Minibinder design against a Lentibacter Lrp/AsnC ligand binding domain-containing protein

Target sequence: MSDCVFVQLRCKPGTTYKVAEALVMKELHSELYSTSGEWDLLLKVYVPKGEDIGKFINDQLLDVVDIERSLTTLTFKVF

Starting binder, 73 residues: SERIRVKYPDGTKVLETEPDSDGDAIVVVDGFLFVLDKNGELTIYPKNKDLKLTPLTDDEFKLPSGTVIIVER

Structure prediction before any mutation:
Amino acid sequence: MSDCVFVQLRCKPGTTYKVAEALVMKELHSELYSTSGEWDLLLKVYVPKGEDIGKFINDQLLDVVDIERSLTTLTFKVF
Amino acid sequence: SERIRVKYPDGTKVLETEPDSDGDAIVVVDGFLFVLDKNGELTIYPKNKDLKLTPLTDDEFKLPSGTVIIVER
Repeated sequence: MSDCVFVQLRCKPGTTYKVAEALVMKELHSELYSTSGEWDLLLKVYVPKGEDIGKFINDQLLDVVDIERSLTTLTFKVF
Repeated sequence: SERIRVKYPDGTKVLETEPDSDGDAIVVVDGFLFVLDKNGELTIYPKNKDLKLTPLTDDEFKLPSGTVIIVER
């Protein structure tokens, strides 16, 4: 079972920087990158062992304004 | 176009950002927020005041972990 997930965020136009800044303050992610295309941000997140991954991510994003969509992608064990 | 590259300490792994829909290239790694805007202006925000990076060149910065950030204007 992987405890590392990736979260992609789509932000309202003009707000991606403010969203990224708010997320740094939450200490949710180990890494964050801007991306092109449908999504604006890619987050690498380590979810505490035993947590519900979806709930953990959603609880952290709930109060961040200007996030339009999120997608959480689970990872498999590194070979 | 404006990009930020992240070269990890293991020496073989490099990640490169794309500008977001607003034209900003954004990276958070090792407690630093890097923002390179569409005009080539770089802003670096440490998460707390005790974090220090080492400028290698005007466009290259070494983080305490050994990770190197490379800015392409």

The site comprised a target helix (T16 to M25), the loop before it, a strand (E31 to S34) and nearby D40. The binder's second strand paired with the target strand, binder I26 and V28 making backbone hydrogen bonds to target S34 and L32. The preceding binder loop reached target G14, T16 and D40, while the third and fourth strands faced the helix.

All structures and outcomes here were computed, and none was checked by experiment. Each variant was compared with the parent sequence, the best design up to that point, and its changes were dropped unless noted.

D20L replaced a binder loop aspartate that lay against target T16 and D40. It came out far behind in the prediction. The complex could no longer be modelled reliably, so the cause was unclear, though this polar spot may be a poor fit for a hydrophobic side chain.

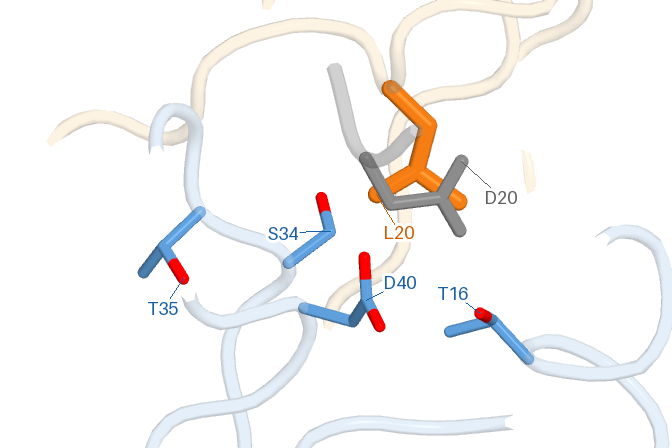
D20L near target T16, S34, T35 and D40, with the old side chain gray, the new one orange and target residues blue. In every panel, a dashed line is a polar contact in that particular model; the text counts only contacts that most of the models share.

V28I enlarged a binder strand residue that touched target V24, H29 and L32. The predicted effect was strongly positive, and the variant became the parent sequence. Isoleucine kept the backbone pairing and contacted target L23, V24 and L32. Binder L33 gained target A20, binder Y45 moved from target Y17 to E21, and binder V35 lost Y17. The extra carbon probably improved the fit between the target's helix and strand.

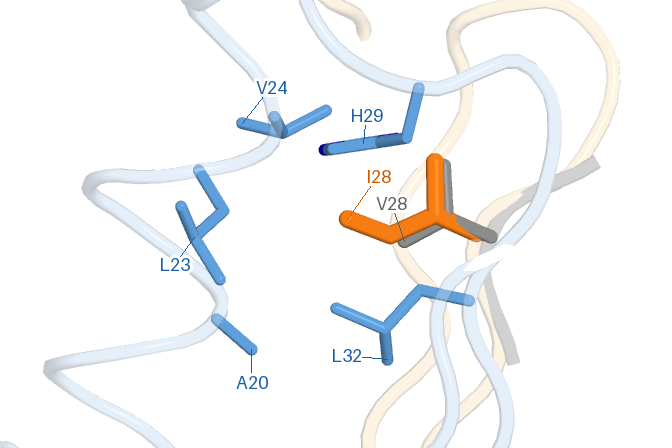
V28I with target A20, L23, V24, H29 and L32.

D24S shortened a second-strand residue that only grazed target Y17 and S34. It scored below the parent. Serine fell out of reach of Y17, and binder Y45 lost its hold on target E21, either of which may have contributed.

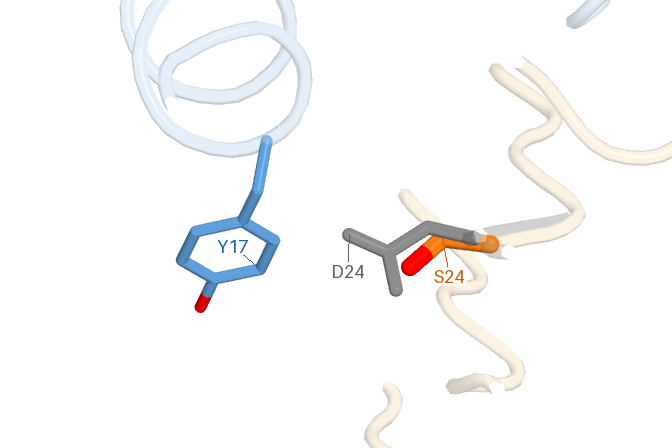
D24S beside target Y17.

I28V/V29I changed two binder strand neighbours: I28 rested on target L23, V24 and L32, and V29 had little contact beyond brushing Y33. The pair was expected to hurt badly. I29 reached target E31, but V28 lost L23, and binder L33 lost target A20 and V24. Undoing the earlier gain at position 28 was the likely cause, although V29I was never tried alone.

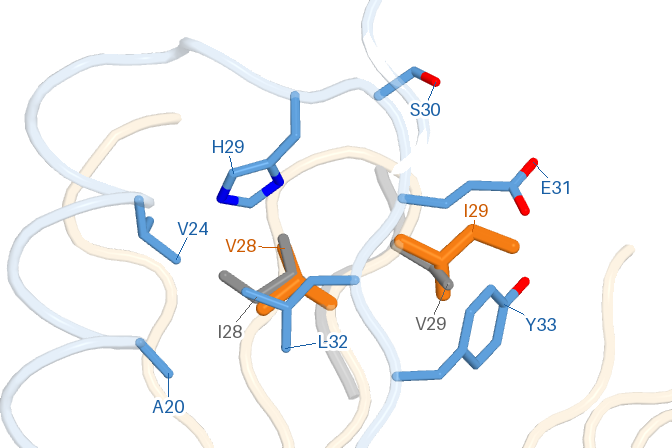
I28V/V29I with target A20, V24 and H29 through Y33.

V29R put a long, positive side chain in place of the binder valine that skimmed target Y33. It came out ahead in the prediction and became the parent. Arginine formed a salt bridge with target E31 and a hydrogen bond to Y33, while binder Y8 lost its hydrogen bonds to both. A polar group probably suited these polar neighbours better than valine had.

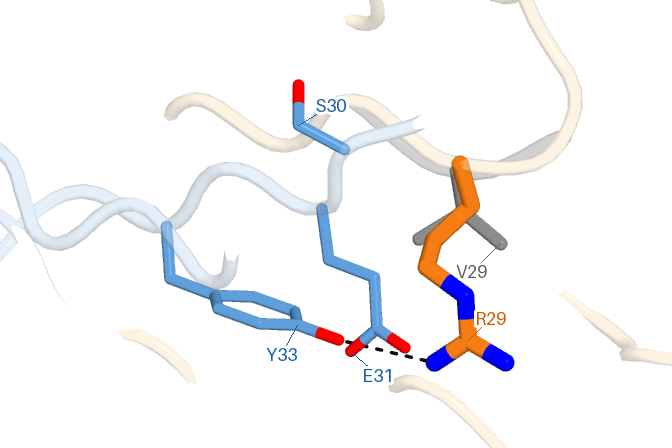
V29R near target S30, E31 and Y33.

I26A trimmed a binder strand residue nestled among target T16, Y17, A20, L32 and S34. The predicted effect was strongly negative. No dependable binding arrangement emerged, plausibly because alanine left a cavity in the middle of the interface.

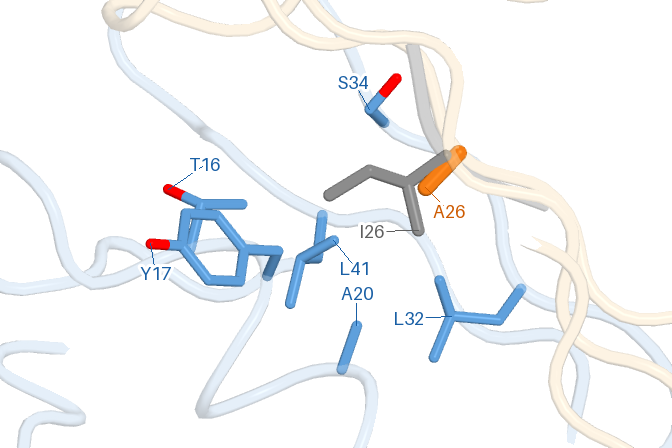
I26A with target T16, Y17, A20, L32, S34 and L41.

I26L gave the same binder residue, in the same pocket, a different branching pattern. It scored level with the parent. Leucine kept target T16, Y17 and the backbone bonds to S34, but lost A20 and L32. Hydrophobic bulk seemed to matter more here than exact shape.

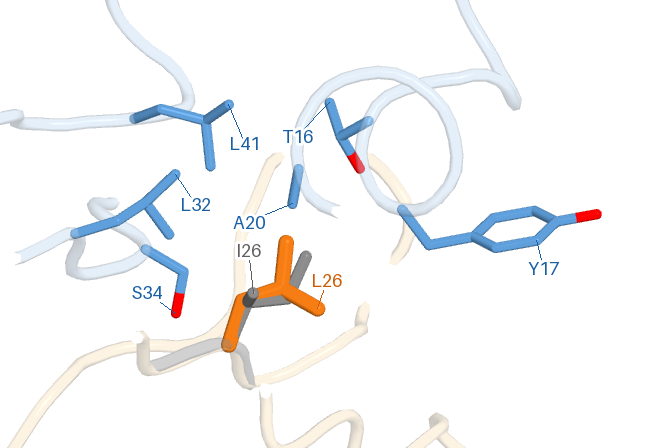
I26L with target T16, Y17, A20, L32, S34 and L41.

I28S made the binder residue lying on target V24 and L32 small and polar. The prediction was essentially unchanged. Serine lost V24 but stayed paired with L32 and hydrogen-bonded to target H29, which may have offset the lost packing.

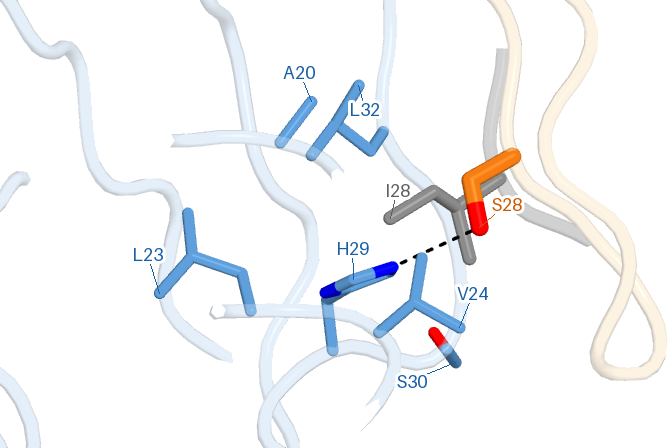
I28S with target A20, L23, V24, H29, S30 and L32.

L33W enlarged a third-strand binder residue that sat against A20, E21 and V24 of the target helix. It scored far below the parent. Tryptophan kept those contacts and added target Y17, but binder I26 lost target T16. The large ring may have disturbed the seating of the neighbouring strand.

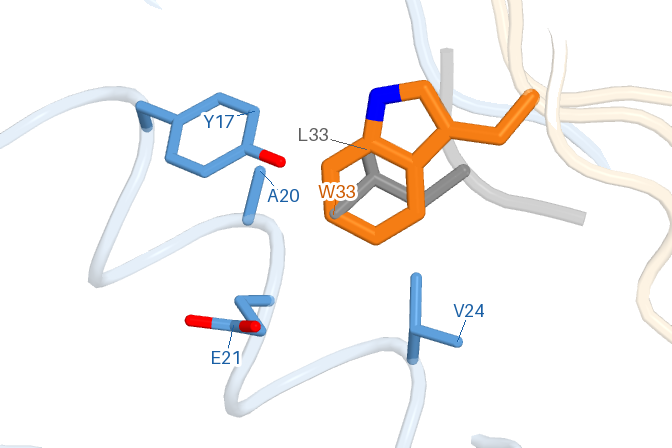
L33W against target Y17, A20, E21 and V24.

V35M lengthened another third-strand residue, which by now was again touching target Y17. The predicted effect was neutral. Methionine still touched Y17, and new contacts elsewhere, including a hydrogen bond from binder D20 to target T16, brought no net benefit. The position apparently had room for either side chain.

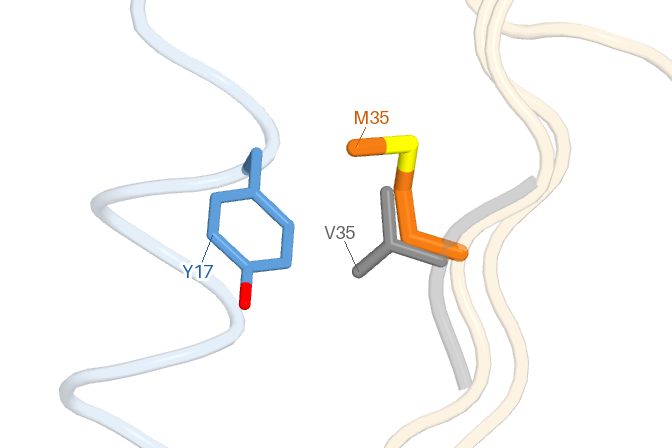
V35M beside target Y17.

G31A added a methyl group to a binder loop residue that was just within reach of target V24. It came out even in the prediction. Alanine remained marginal to the interface, which probably explained the tolerance. Binder R29 gained packing with target Y33, and binder K47 lost its salt bridge to target E27.

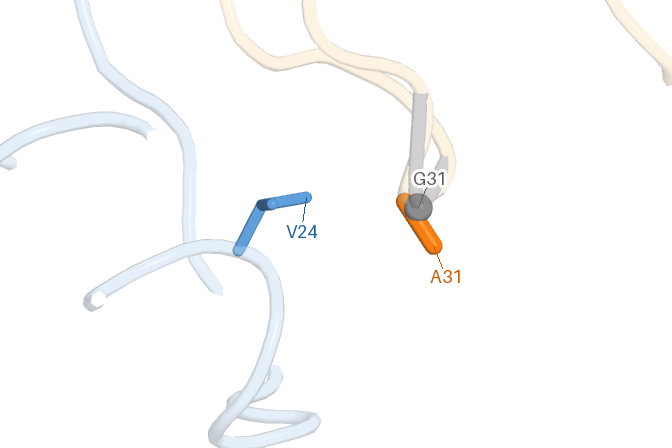
G31A near target V24.

D24L/A25N altered two peripheral residues of the binder's second strand, D24 lightly touching target Y17 and S34, and A25 only S34. The pair was expected to help and was carried into the parent. L24 settled against Y17, while N25 stayed marginal. Binder D20 gained a hydrogen bond to target T16, and binder D22 drew closer to it. Leucine against the aromatic ring was a plausible source of the gain, but neither change was tested alone.

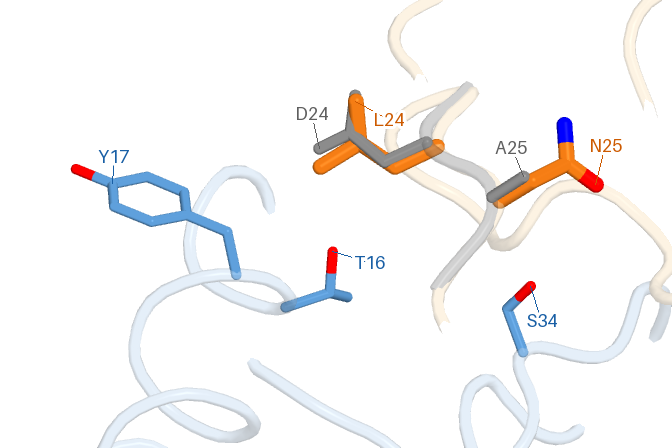
D24L/A25N with target T16, Y17 and S34.

L15A/T17S shrank two binder loop residues: L15 leaned on target Y33, and T17 lay at the fringe of Y33 and S34. The variant came out far behind in the prediction. A15 still touched Y33, S17 no longer did, and binder D22 lost its packing with target T16. Thinner cover over Y33 or a looser loop could have been responsible, and the two changes could not be separated.

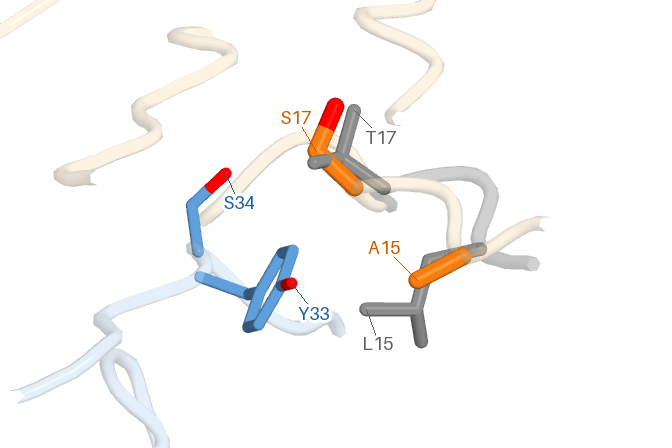
L15A/T17S near target Y33 and S34.

R29N removed the charge from the binder residue that held target E31 and Y33. It scored about the same as the parent. Asparagine lost the salt bridge but kept the hydrogen bond to Y33, and binder Y8 recovered its bonds to both residues. This suggested that polar bonding here could be supplied without a charge.

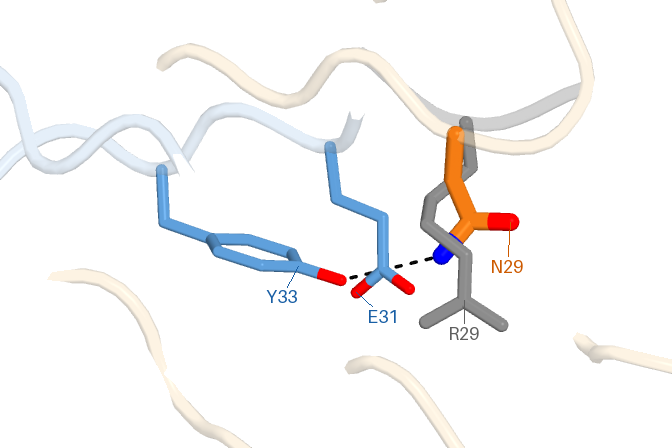
R29N beside target E31 and Y33.

D22M replaced a binder loop aspartate that hydrogen-bonded to the backbone of target G14, T15 and T16, and to the T16 side chain. It was expected to hurt severely. Methionine only rested on G14, and binder D20 and S21 lost contacts with target D40. The carboxylate had probably anchored the loop by accepting hydrogen bonds from backbone amides at the start of the target helix, a role methionine could not fill.

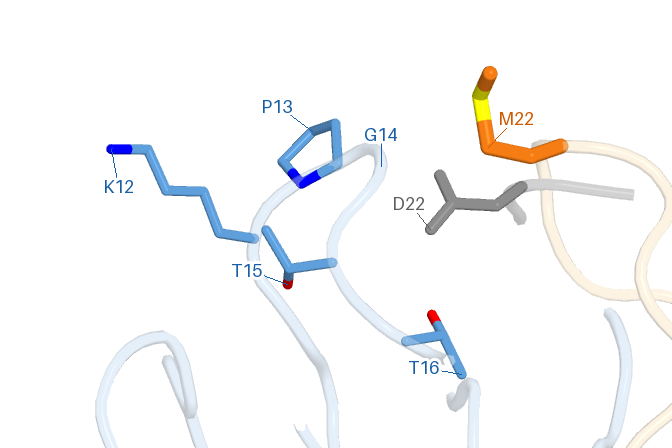
D22M with target K12, P13, G14, T15 and T16.

V6Y placed an aromatic ring on the binder's first strand, where valine had scarcely reached target Y33. The predicted effect was negative. The new tyrosine contacted Y33, as did binder R29, but binder L15 lost it. The ring may have displaced a better-fitting neighbour.

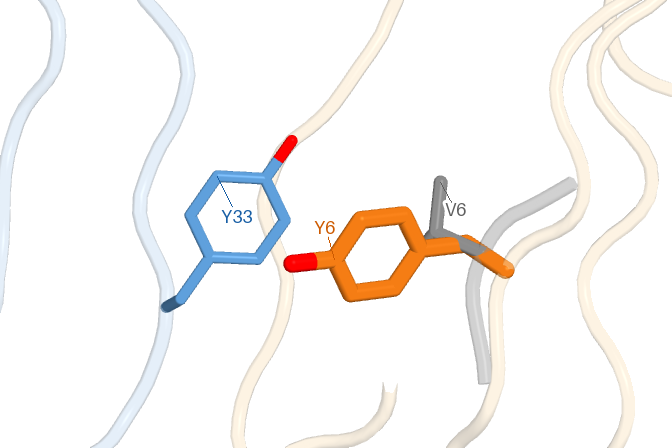
V6Y beside target Y33.

I28N introduced an amide where the binder's isoleucine met target V24 and L32. It scored far below the parent. Asparagine touched V24, hydrogen-bonded to target H29 and kept the backbone pairing, but lost packing with L32, while binder L33 lost target A20. Since serine had been tolerated, polarity alone was not the explanation, and the amide's shape may have fitted poorly.

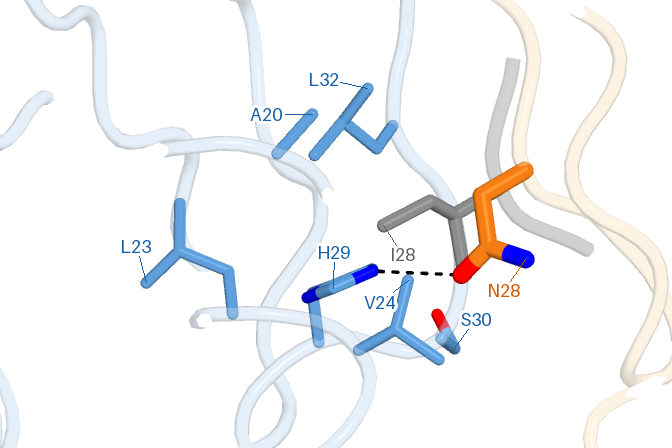
I28N with target A20, L23, V24, H29, S30 and L32.

The best design carried D24L/A25N/V28I/V29R. It came out far ahead of the starting binder in the prediction, with a confidently modelled interface.

Final sequence: SERIRVKYPDGTKVLETEPDSDGLNIVIRDGFLFVLDKNGELTIYPKNKDLKLTPLTDDEFKLPSGTVIIVER

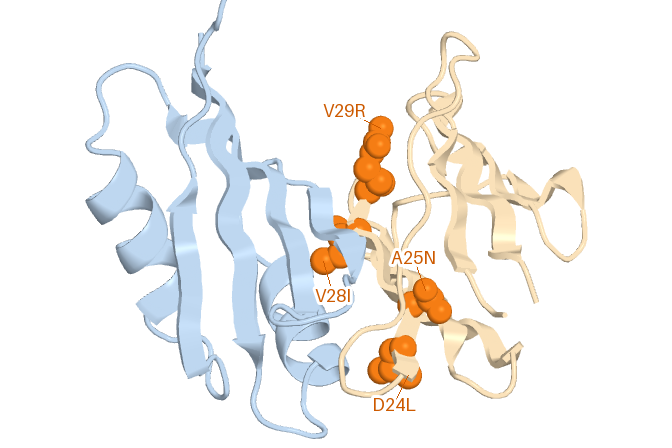
The final complex, with the target pale blue, the binder pale orange and side chains that differ from the start as orange spheres.

Overall, the predictions favored a binder strand paired with target L32 and S34, with isoleucine or leucine at binder position 26 and isoleucine at 28. Serine also served at 28, whereas valine and asparagine did much worse. They favored aspartates at binder positions 20 and 22, near target T16 and the loop before it, and arginine or asparagine at 29, bonding to target Y33. Leucine suited binder position 33 against the helix, and leucine at 24, introduced together with N25, covered target Y17. Binder positions 31 and 35 accepted the substitutions tried.

The predictions argued against hydrophobic replacements for the two loop aspartates, alanine at binder position 26, serine at 24, and shrinking binder L15 and T17 together. Large aromatics at binder positions 6 and 33 were also disfavored, even though each made a new contact with the target.